# Designing a nanobody against UPF0311 protein A3D94_09180

The target is the bacterial UPF0311 protein A3D94_09180, and the sequence used here may represent one domain of it.

Target sequence: MTDPTLRSSHLFTLTLEVDPNMTDLGETPYGRRRIATVTGGSFEGEELRGSVLPSPGGDWLLLRRDGILQLDVRLTLRTDDGHLVYMSYRGMRHGPAWVIEQLNKGEKVDPSQYYFRSTPWFETSSDKYRFLNRIVCVATGRREPTGPVYEVFQIL

The binder is a nanobody (VHH), starting from: DVQLVESGGGLVQAGGSLRLSCAASGFTSDNYDSYWGRQAPGKGREWVSGILYDGSFTAYASSVKGRFTISRDNAKNTLYLQMNNLKPEDTALYYCARAAIINYYIVVTYWGQGTQVTVSS

In silico complex, binder last:
């Protein structure tokens, strides 16, 4: 074995609906702060699936002075069989200038050209889904016309 | 002050090769990401290939991957596009660009005037 590896298993695909009208606090000592409202969405995976509650969900975005977009997201998930799951994640998105230029124009960009990664955390009182309290996850993100999409993986 | 000048275009038979150059002058730093774009007659602009300021990452549009190679020579302040196995669909005005992210997410982009590439069947 020449290099260590990280084993993971796909948990679900998360699609978010985000209100395009963000609250913009402007420049603060930390960077430019924008707050996006999550209005809904869905998640689909082998072990669980369901919807994203429309309230209270949001992303407390920070646009850093070095060109990195930081995400700080809090969501409530409802499974198709009625269980509630709190999900939160922090993440980053950055890429070459030509990628940012295209994304700012609303153009499609191959996700392999940019970095969009996050670290989801889960919390639930559900007996059925309590394994979510005991895992560490990573996710890859991509921008779609309708909103962000994440592929969420548990580390094994 | 800043200038990008493309060269190396021309008329070539399908299956042929061309090497485009883009000479940069007037830039005070080397922290610009660079890319090639093209515009075919009657079509919008198309991003073709990009390279990071330090050369550590390159990317290609799917229509040119495997046929085109982007490179840069920072000592000569020049960007290159080696185009092999050219097809009539590659006929376009090719232009180079330099871009930098400023003030968080604002992109400032400088373009050249372009060099015509015509591929005959």
């Amino acid at each position: 074995m020449t290099d260590p590896t990280l084993r993971s298993s796909h948990l679900f695909t998360l699609t978010l609906e985000v209100d395009p009208n963000m609250t913009d606090l402007g420049e603060t000592p930390y960077g430019r702060r924008r707050i996006a409202t999550v209005t809904g969405g869905s998640f689909e995976g082998e072990e669980l699936r369901g919807s994203v509650l429309p309230s209270p969900g949001g992303d407390w975005l920070l646009l850093r002075r070095d060109g990195i977009l930081q995400l700080d997201v809090r969501l409530t998930l409802r499974t198709d069989d009625g269980h509630l799951v709190y999900m939160s994640y922090r993440g980053m998105r950055h890429g070459p200038a030509w990628v940012i230029e295209q994304l700012n124009k609303g153009e499609k960009v191959d996700p392999s050209q940019y970095y969009f990664r996050s670290t989801p955390w889960f919390e639930t009182s559900s007996d059925k889904y309590r394994f979510l309290n005991r895992i560490v996850c990573v996710a890859t993100g991509r921008r779609e016309p309708t909103g962000p999409v994440y592929e969420v993986f548990q580390i094994l | 002050d800043v200038q990008l000048v493309e060269s190396g275009g021309g008329l070539v038979q399908a299956g042929g090769s061309l090497r485009l150059s883009c000479a940069a002058s007037g830039f005070t730093s080397d922290n610009y990401d660079s890319y090639w774009g093209r515009q075919a007659p009657g079509k919008g602009r198309e991003w073709v290939s990009g390279i990071l300021y330090d050369g550590s990452f390159t990317a290609y549009a799917s229509s040119v991957k495997g046929r085109f190679t982007i490179s840069r020579d920072n000592a000569k302040n020049t960007l290159y596009l080696q185009m092999n196995n050219l097809k009539p669909e590659d006929t376009a005005l090719y232009y180079c660009a330099r871009a930098a992210i400023i003030n968080y997410y604002i992109v400032v982009t400088y373009w050249g005037q372009g060099t015509q590439v015509t591929v005959s069947s």

Numbering runs sequentially along each chain, not by an antibody scheme. All structures and outcomes here are computed: a prediction, not an assay, settles each comparison.

The target site combines helical residues (A97, W98, I100, E101, Q102, N104, S112, Q113), strand residues (E27, G31, R32, L63, R64, G67) and loop residues (R65, G95, P96). Initially, the binder's CDR1 and CDR2 loops and framework W47 gather around target P96, A97, W98 and Q113, while CDR3 reaches from target I100 and E101 across to the strands. Every substitution is in the binder, and each round starts from the working design, the best so far.

## Round 1: A59Y + Y104M

With A59Y + Y104M, the predicted complex seems far more loosely bound, so the starting design stays. Binder A59, in CDR2, rests against target Q113. Binder Y104, in CDR3, lies against target E27, G31, R32, L63, R64 and R65, hydrogen-bonding to E27 and R65. Methionine lacks both ring and hydroxyl, and tyrosine may crowd position 59, but the variant has no reliable pose to confirm either explanation.

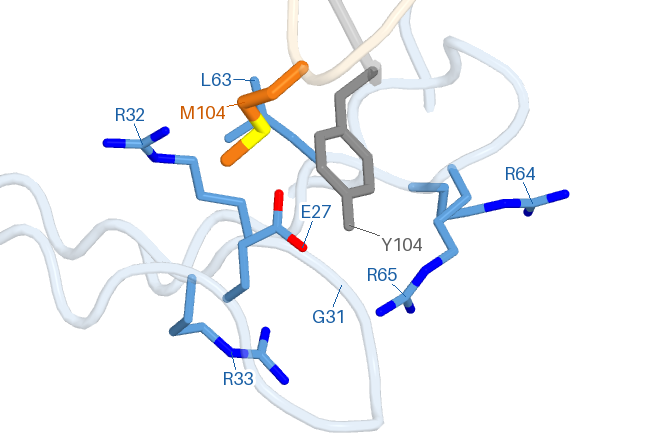
Y104M laid onto the earlier design's pose, with the old side chain gray, the new one orange and target residues including E27, R32, L63 and R65 blue. Each close-up shows one of several predicted models, with close polar atoms joined by dashes; the discussion ignores those that don't recur across predictions.

## Round 2: Y53A + N103K + Y105G

Carrying Y53A + N103K + Y105G, the binder is predicted to bind more readily, and this becomes the working design. In CDR3, Y105 lay against target L63 and made a backbone hydrogen bond to target N104; glycine only grazes target G67, I100 and N104. The new K103 brushes target E27 and R65, position 53 stays off the interface, and binder L52 gains contact with target W98. Glycine may let the loop settle differently, though no substitution is isolated.

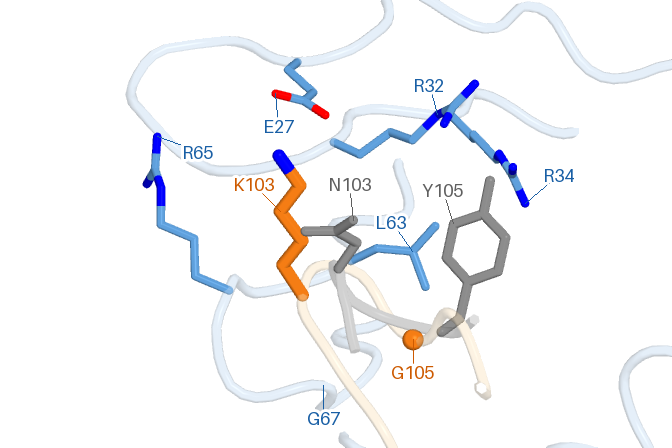
Y105G and N103K beside target E27, L63, R65 and G67.

## Round 3: Y35H + A99V + Y104W

The set Y35H + A99V + Y104W falls far below the working design in predicted binding and is dropped. Binder Y35, in CDR1, touches target W98 and hydrogen-bonds to target E101, while binder A99 skims target A97. Binder Y104 now hydrogen-bonds to target R65 and, backbone to backbone, R64. The variant cannot be placed with confidence. Histidine may fall short of E101, or tryptophan may be too large for the strand surface.

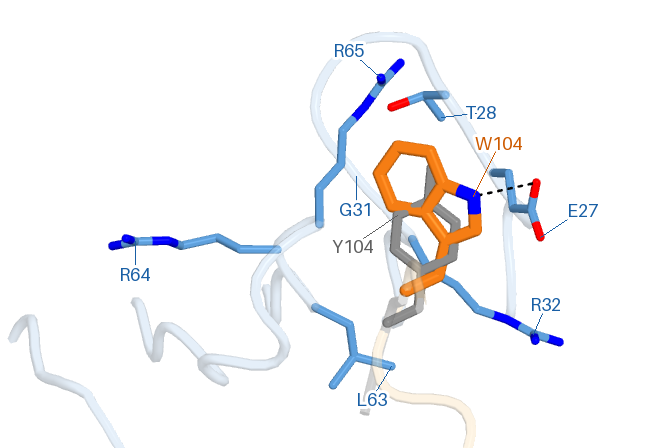
Y104W among target E27, R32, L63, R64 and R65.

## Round 4: A59M + Y104H

In this binder, A59M + Y104H sharply reduces predicted binding and is not kept. No dependable pose emerges. Histidine retains a ring, but a smaller, more polar one that may cover target L63 and its neighbours less well. Methionine also lengthens the side chain facing target Q113, so either change could be responsible.

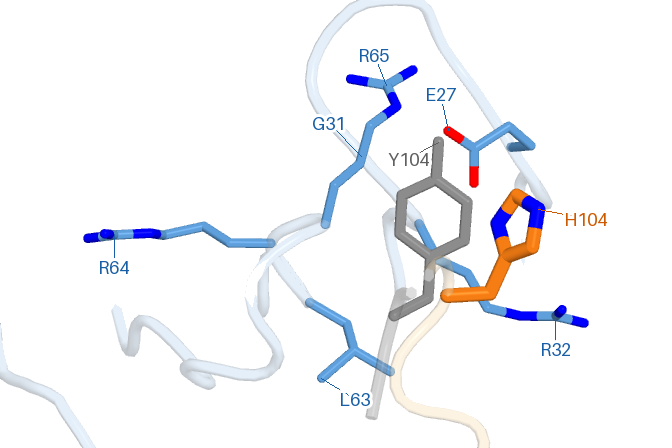
Y104H among target E27, G31, R32, L63 and R65.

## Round 5: Y35F + I51V + G105R

Consider Y35F + I51V + G105R, which greatly worsens modelled binding and is discarded. Phenylalanine removes the hydroxyl that binder Y35 offers target E101. Arginine puts a long, positive side chain near an arginine-rich part of the target, while binder I51 had only slight contact with target W98. A lost hydrogen bond and charge repulsion are plausible causes, but the variant's placement is uncertain.

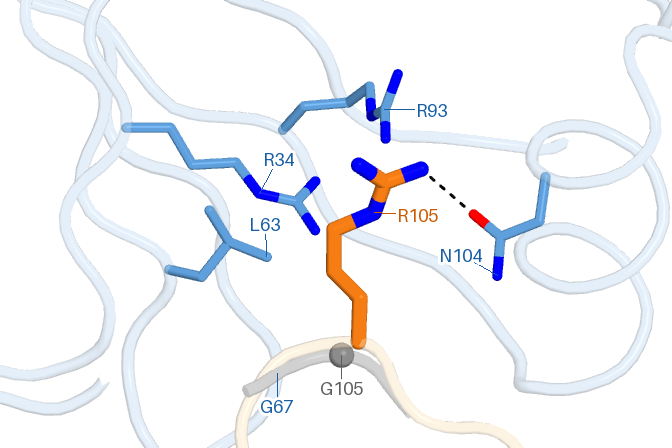
G105R near target R34, L63, G67, R93 and N104.

## Round 6: Y35V + A59H + T109N

Predicted binding after Y35V + A59H + T109N is much reduced, and the working design stands. Binder Y35 and CDR3 residue T109 both hydrogen-bond to target E101. Valine cannot make that bond and offers target W98 less surface, asparagine changes the donor's reach, and histidine adds bulk by target Q113. Without a trustworthy pose, these remain possible causes only.

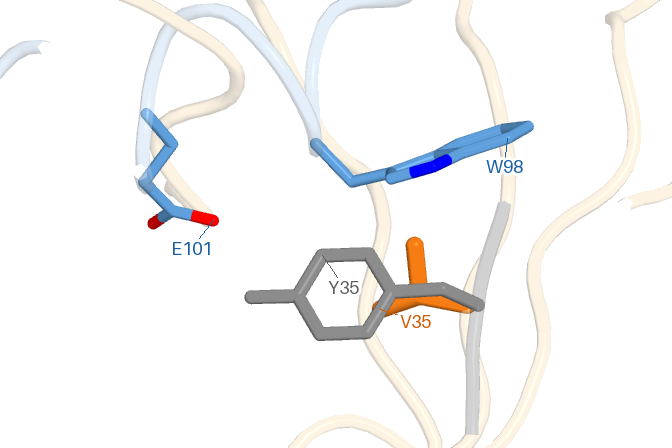
Y35V laid onto the earlier design's pose, with target W98 and E101.

## Round 7: Y104I + G105V

With Y104I + G105V, the modelled complex seems much looser, and the pair is rejected. No clear binding arrangement is found. Isoleucine probably cannot reproduce tyrosine's broad, flat contact with the target strands. Valine replaces a flexible glycine that hardly meets the target, and adjacent β-branched residues may restrict the shape of CDR3.

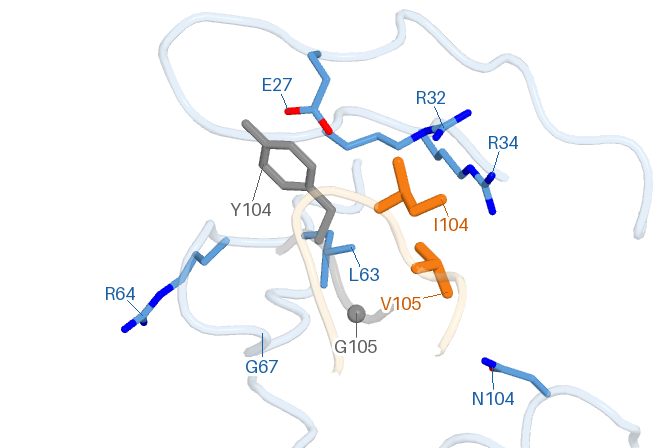
Y104I and G105V near target E27, R32, L63, G67 and N104.

## Round 8: I51M + L52Y + V107Y

Given I51M + L52Y + V107Y, the binder is expected to bind far less readily, so nothing carries forward. Binder L52 sits against target P96 and W98, and binder V107 against target I100 and E101; binder I51 is peripheral. Tyrosines may overfill spaces that suit smaller aliphatic side chains, although the variant yields no reliable structure to inspect.

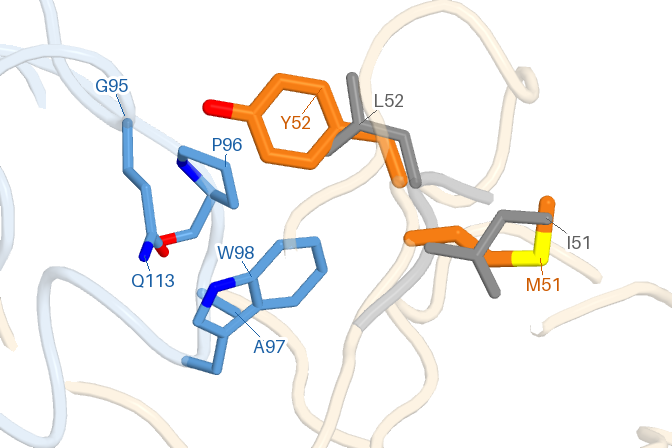
L52Y and I51M laid onto the earlier design's pose, near target P96, W98 and Q113.

## Round 9: I101V + G105D

The pair I101V + G105D roughly matches the working design in predicted binding and is not adopted. In CDR3, valine preserves isoleucine's contacts with target A97 and I100. Binder D105 forms a salt bridge with target R34, touches target L63 and makes a backbone hydrogen bond to target N104, while binder T109 loses its packing against target E101. The cost of stripping water from the charges may offset the new interactions.

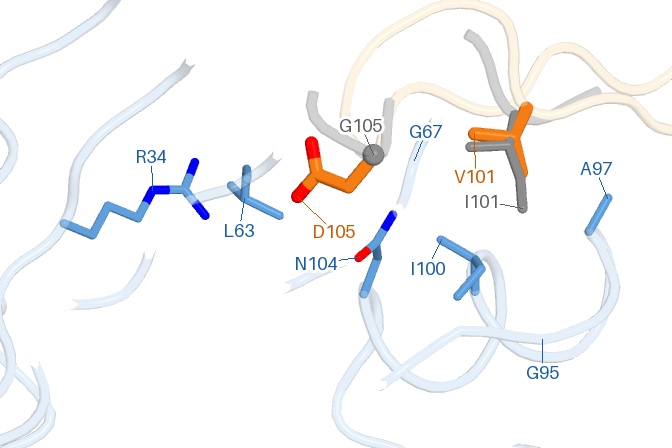
I101V and G105D with target R34, L63, A97, I100 and N104.

## Round 10: N31D + K103N + I106V

Here N31D + K103N + I106V reduces computed binding, and the working design remains. Binder positions 31 and 106 have no lasting target contact before or after, and asparagine gives up K103's light touch on target E27 and R65. Farther away, binder F57 loses target W98 and Q113, and binder A59 also loses Q113. The local contacts do not explain this loosening of CDR2.

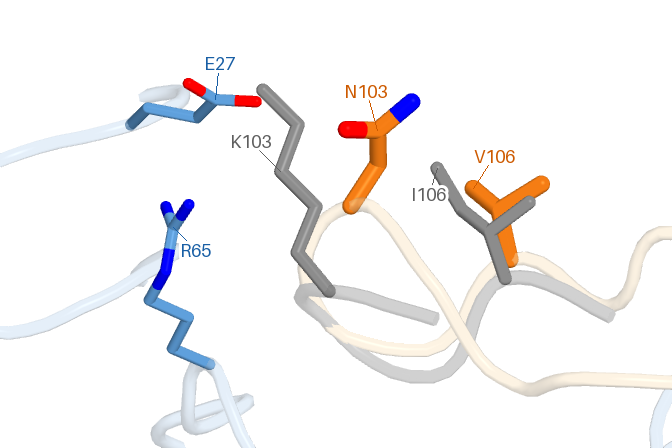
K103N and I106V, with target E27 and R65.

## Round 11: F57R + I101L + Y104R

Take F57R + I101L + Y104R, which is predicted to weaken binding severely and is set aside. Binder F57, in CDR2, covers target P96, W98 and Q113. The arginines remove this ring and that of binder Y104, potentially bringing positive charge near target R32 and R65. Leucine reshapes the side chain facing target A97 and I100. The pose is unresolved, and the effects cannot be separated.

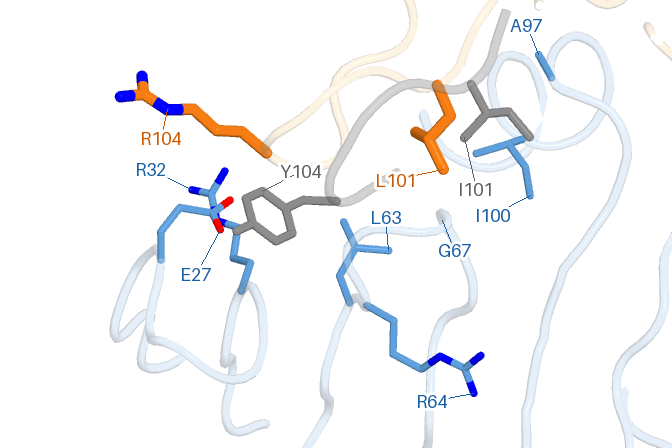
Y104R and I101L near target E27, R32, L63, A97 and I100.

## Round 12: D33F + A100F + I101F

Modelled binding after D33F + A100F + I101F is far weaker, so the set is dropped. Binder D33, in CDR1, hydrogen-bonds to the backbone of target A97 and touches target W98. Binder A100 and I101 also border A97. Phenylalanine cannot supply that bond, and three large rings may crowd the helix, though no convincing pose is available.

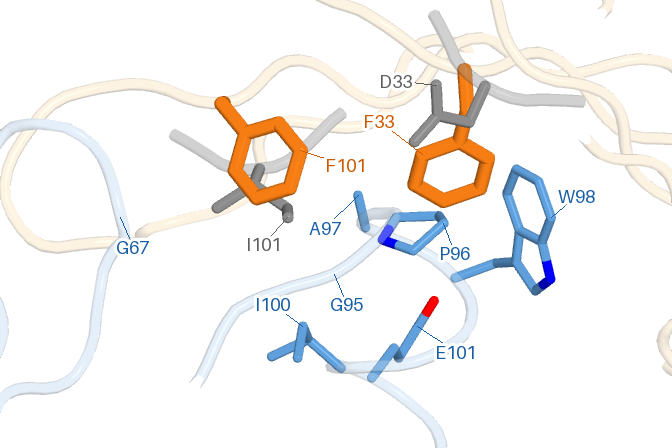
I101F and D33F around target P96, A97, W98 and I100.

## Round 13: S34M + K103N + G105Y

With S34M + K103N + G105Y, the computed complex seems far less tightly bound, and the working design holds. All three replaced residues touch the target only lightly, binder S34 at target W98, and the variant has no settled pose. Positions 103 and 105 return to their starting identities, which were compatible with docking. That casts suspicion on methionine's bulk in CDR1, without isolating it.

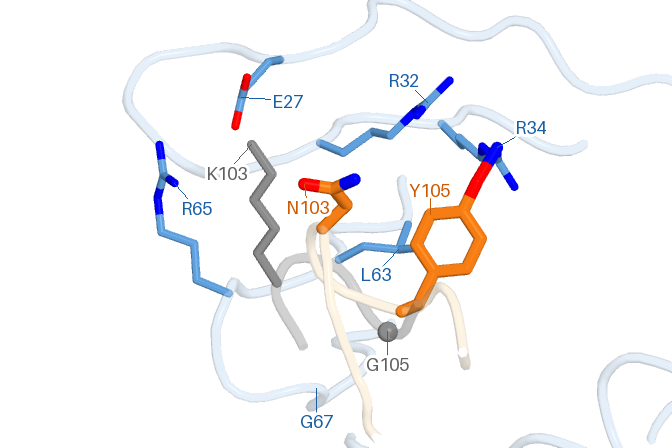
G105Y and K103N beside target E27, R34, L63 and R65.

## Round 14: D33T + F57R + T109I

Bearing D33T + F57R + T109I, the binder is predicted to bind much less readily, and the set is discarded. Isoleucine cannot keep binder T109's hydrogen bond to target E101, threonine may miss the backbone of target A97, and arginine removes the ring over target P96. Any of these could matter, and the variant's position is too uncertain to say which.

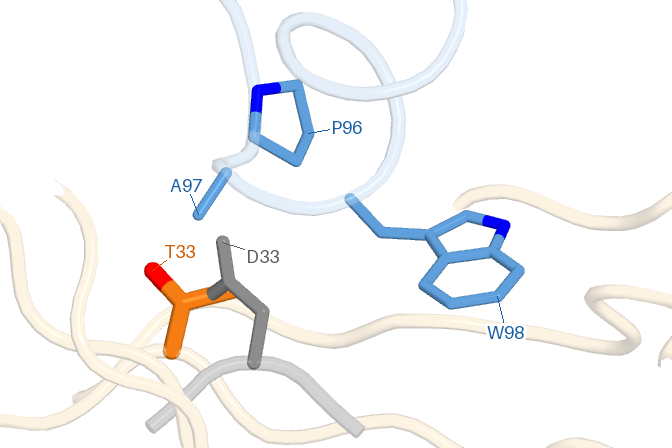
D33T next to target P96, A97 and W98.

## Round 15: L52I + I106G

The pair L52I + I106G outperforms the working design in predicted binding and replaces it. Binder I52 keeps leucine's contacts with target P96 and W98, and position 106 remains off the interface. Elsewhere, binder K103 now rests against target R65, while binder T109 loses packing against target E101. A more flexible CDR3 or a better-fitting branch at position 52 could account for the gain.

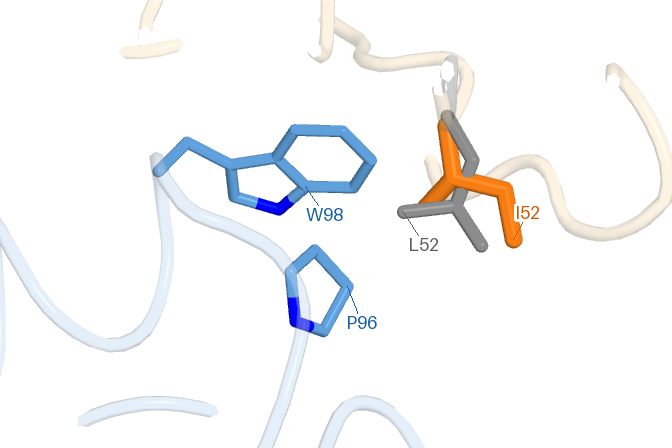
L52I against target P96 and W98.

## Round 16: S34A + A100K + I101V

In this binder, S34A + A100K + I101V boosts predicted binding, and all three carry forward. Binder position 34 still grazes target W98, and position 100 target A97. Binder V101 meets target G67, A97 and I100, as isoleucine does by this stage. The unchanged contacts do not explain the gain, and I101V also appeared in round 9's neutral pair, so it cannot take the credit.

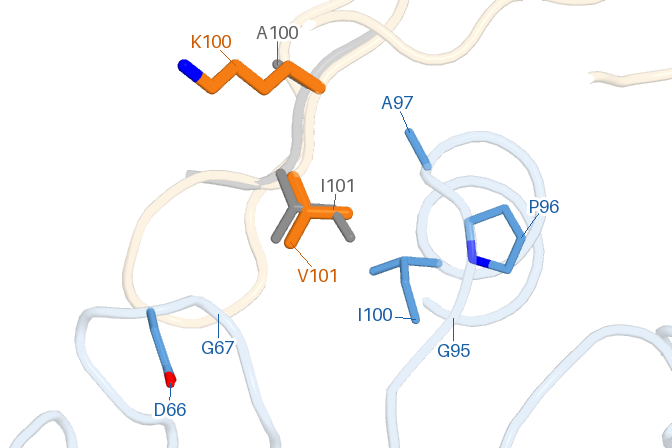
I101V and A100K near target D66, G67, A97 and I100.

## Round 17: G50F + F57E + I102Q

Consider G50F + F57E + I102Q, which greatly worsens expected binding and is rejected. Binder F57 now lies against target P96 and Q113, while binder G50 skims target W98 and binder I102 skims target G67. Glutamate would put charge into a largely nonpolar contact, and a ring at position 50 may collide with W98. Both are inferences, since the variant cannot be reliably positioned.

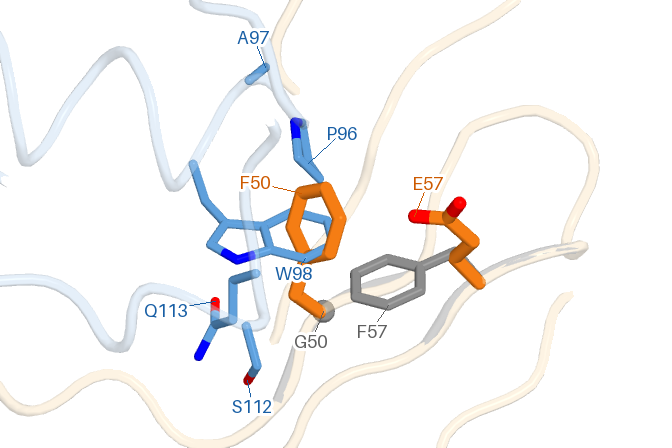
F57E and G50F laid onto the earlier design's pose, near target P96, W98 and Q113.

## Round 18: I51M + Y104F + V107I

Predicted binding after I51M + Y104F + V107I is reduced, and the working design stays. Binder F104 retains tyrosine's packing and the backbone bond to target R64 but loses the hydrogen bond to target R65. Binder M51 and I107 keep their predecessors' contacts. Binder Y35 gains packing against target E101, while binder G105 loses a backbone bond it had acquired to target N104. The missing hydroxyl is a plausible cause, though not tested alone.

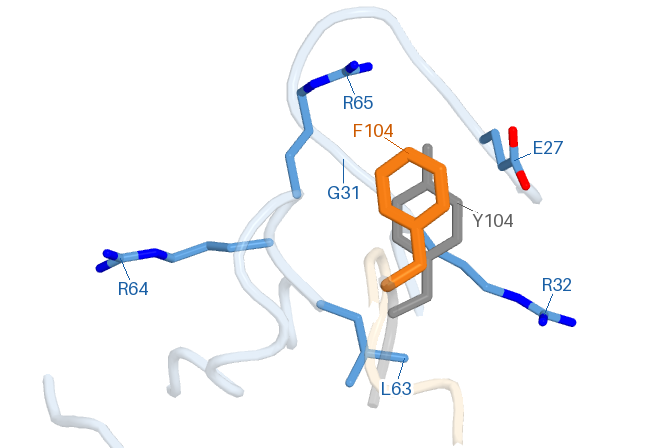
Y104F among target E27, R32, L63, R64 and R65.

## The final design

The best design comes from round 16 and is predicted to bind far better than the start. It carries S34A + L52I + Y53A + A100K + I101V + N103K + Y105G + I106G.

Final sequence: DVQLVESGGGLVQAGGSLRLSCAASGFTSDNYDAYWGRQAPGKGREWVSGIIADGSFTAYASSVKGRFTISRDNAKNTLYLQMNNLKPEDTALYYCARAKVIKYGGVVTYWGQGTQVTVSS

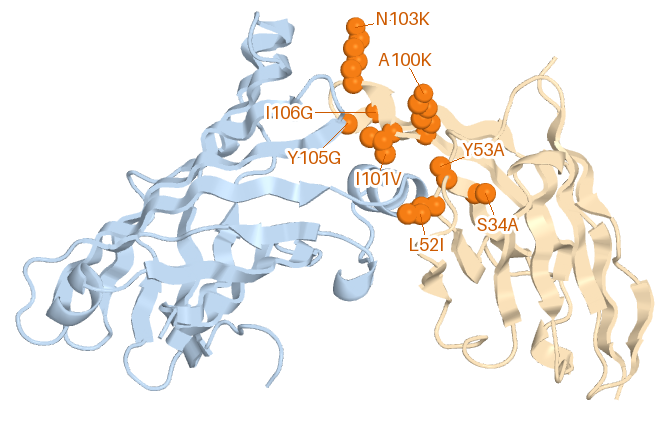
The whole final complex, with the target pale blue, the binder pale orange and side chains that differ from the start as orange spheres.

## What this target wants from a binder

The predictions favor tyrosine at binder position 104, with its ring against the target strands and a hydrogen bond to target R65. Every set replacing it fares worse, the one with phenylalanine least so. They also favor retaining polar partners for the target helix: binder D33 for the backbone of target A97, and binder Y35 and T109 for target E101.

Around target P96, W98 and Q113, the favored binder surface has aromatic W47 and F57, aliphatic I52 and small A59. Compact binder V101 and V107 flank target I100. Lysines at binder positions 100 and 103, glycines at 105 and 106, and alanines at 34 and 53 all arrive in improving sets, suggesting room for adjustment at the interface's edge.

The predictions disfavor sets that add large side chains around target A97 and W98, replace binder F57 with a charged residue, or remove hydrogen bonds to target E101. Because substitutions always come in groups, these preferences apply most securely to the combinations tried.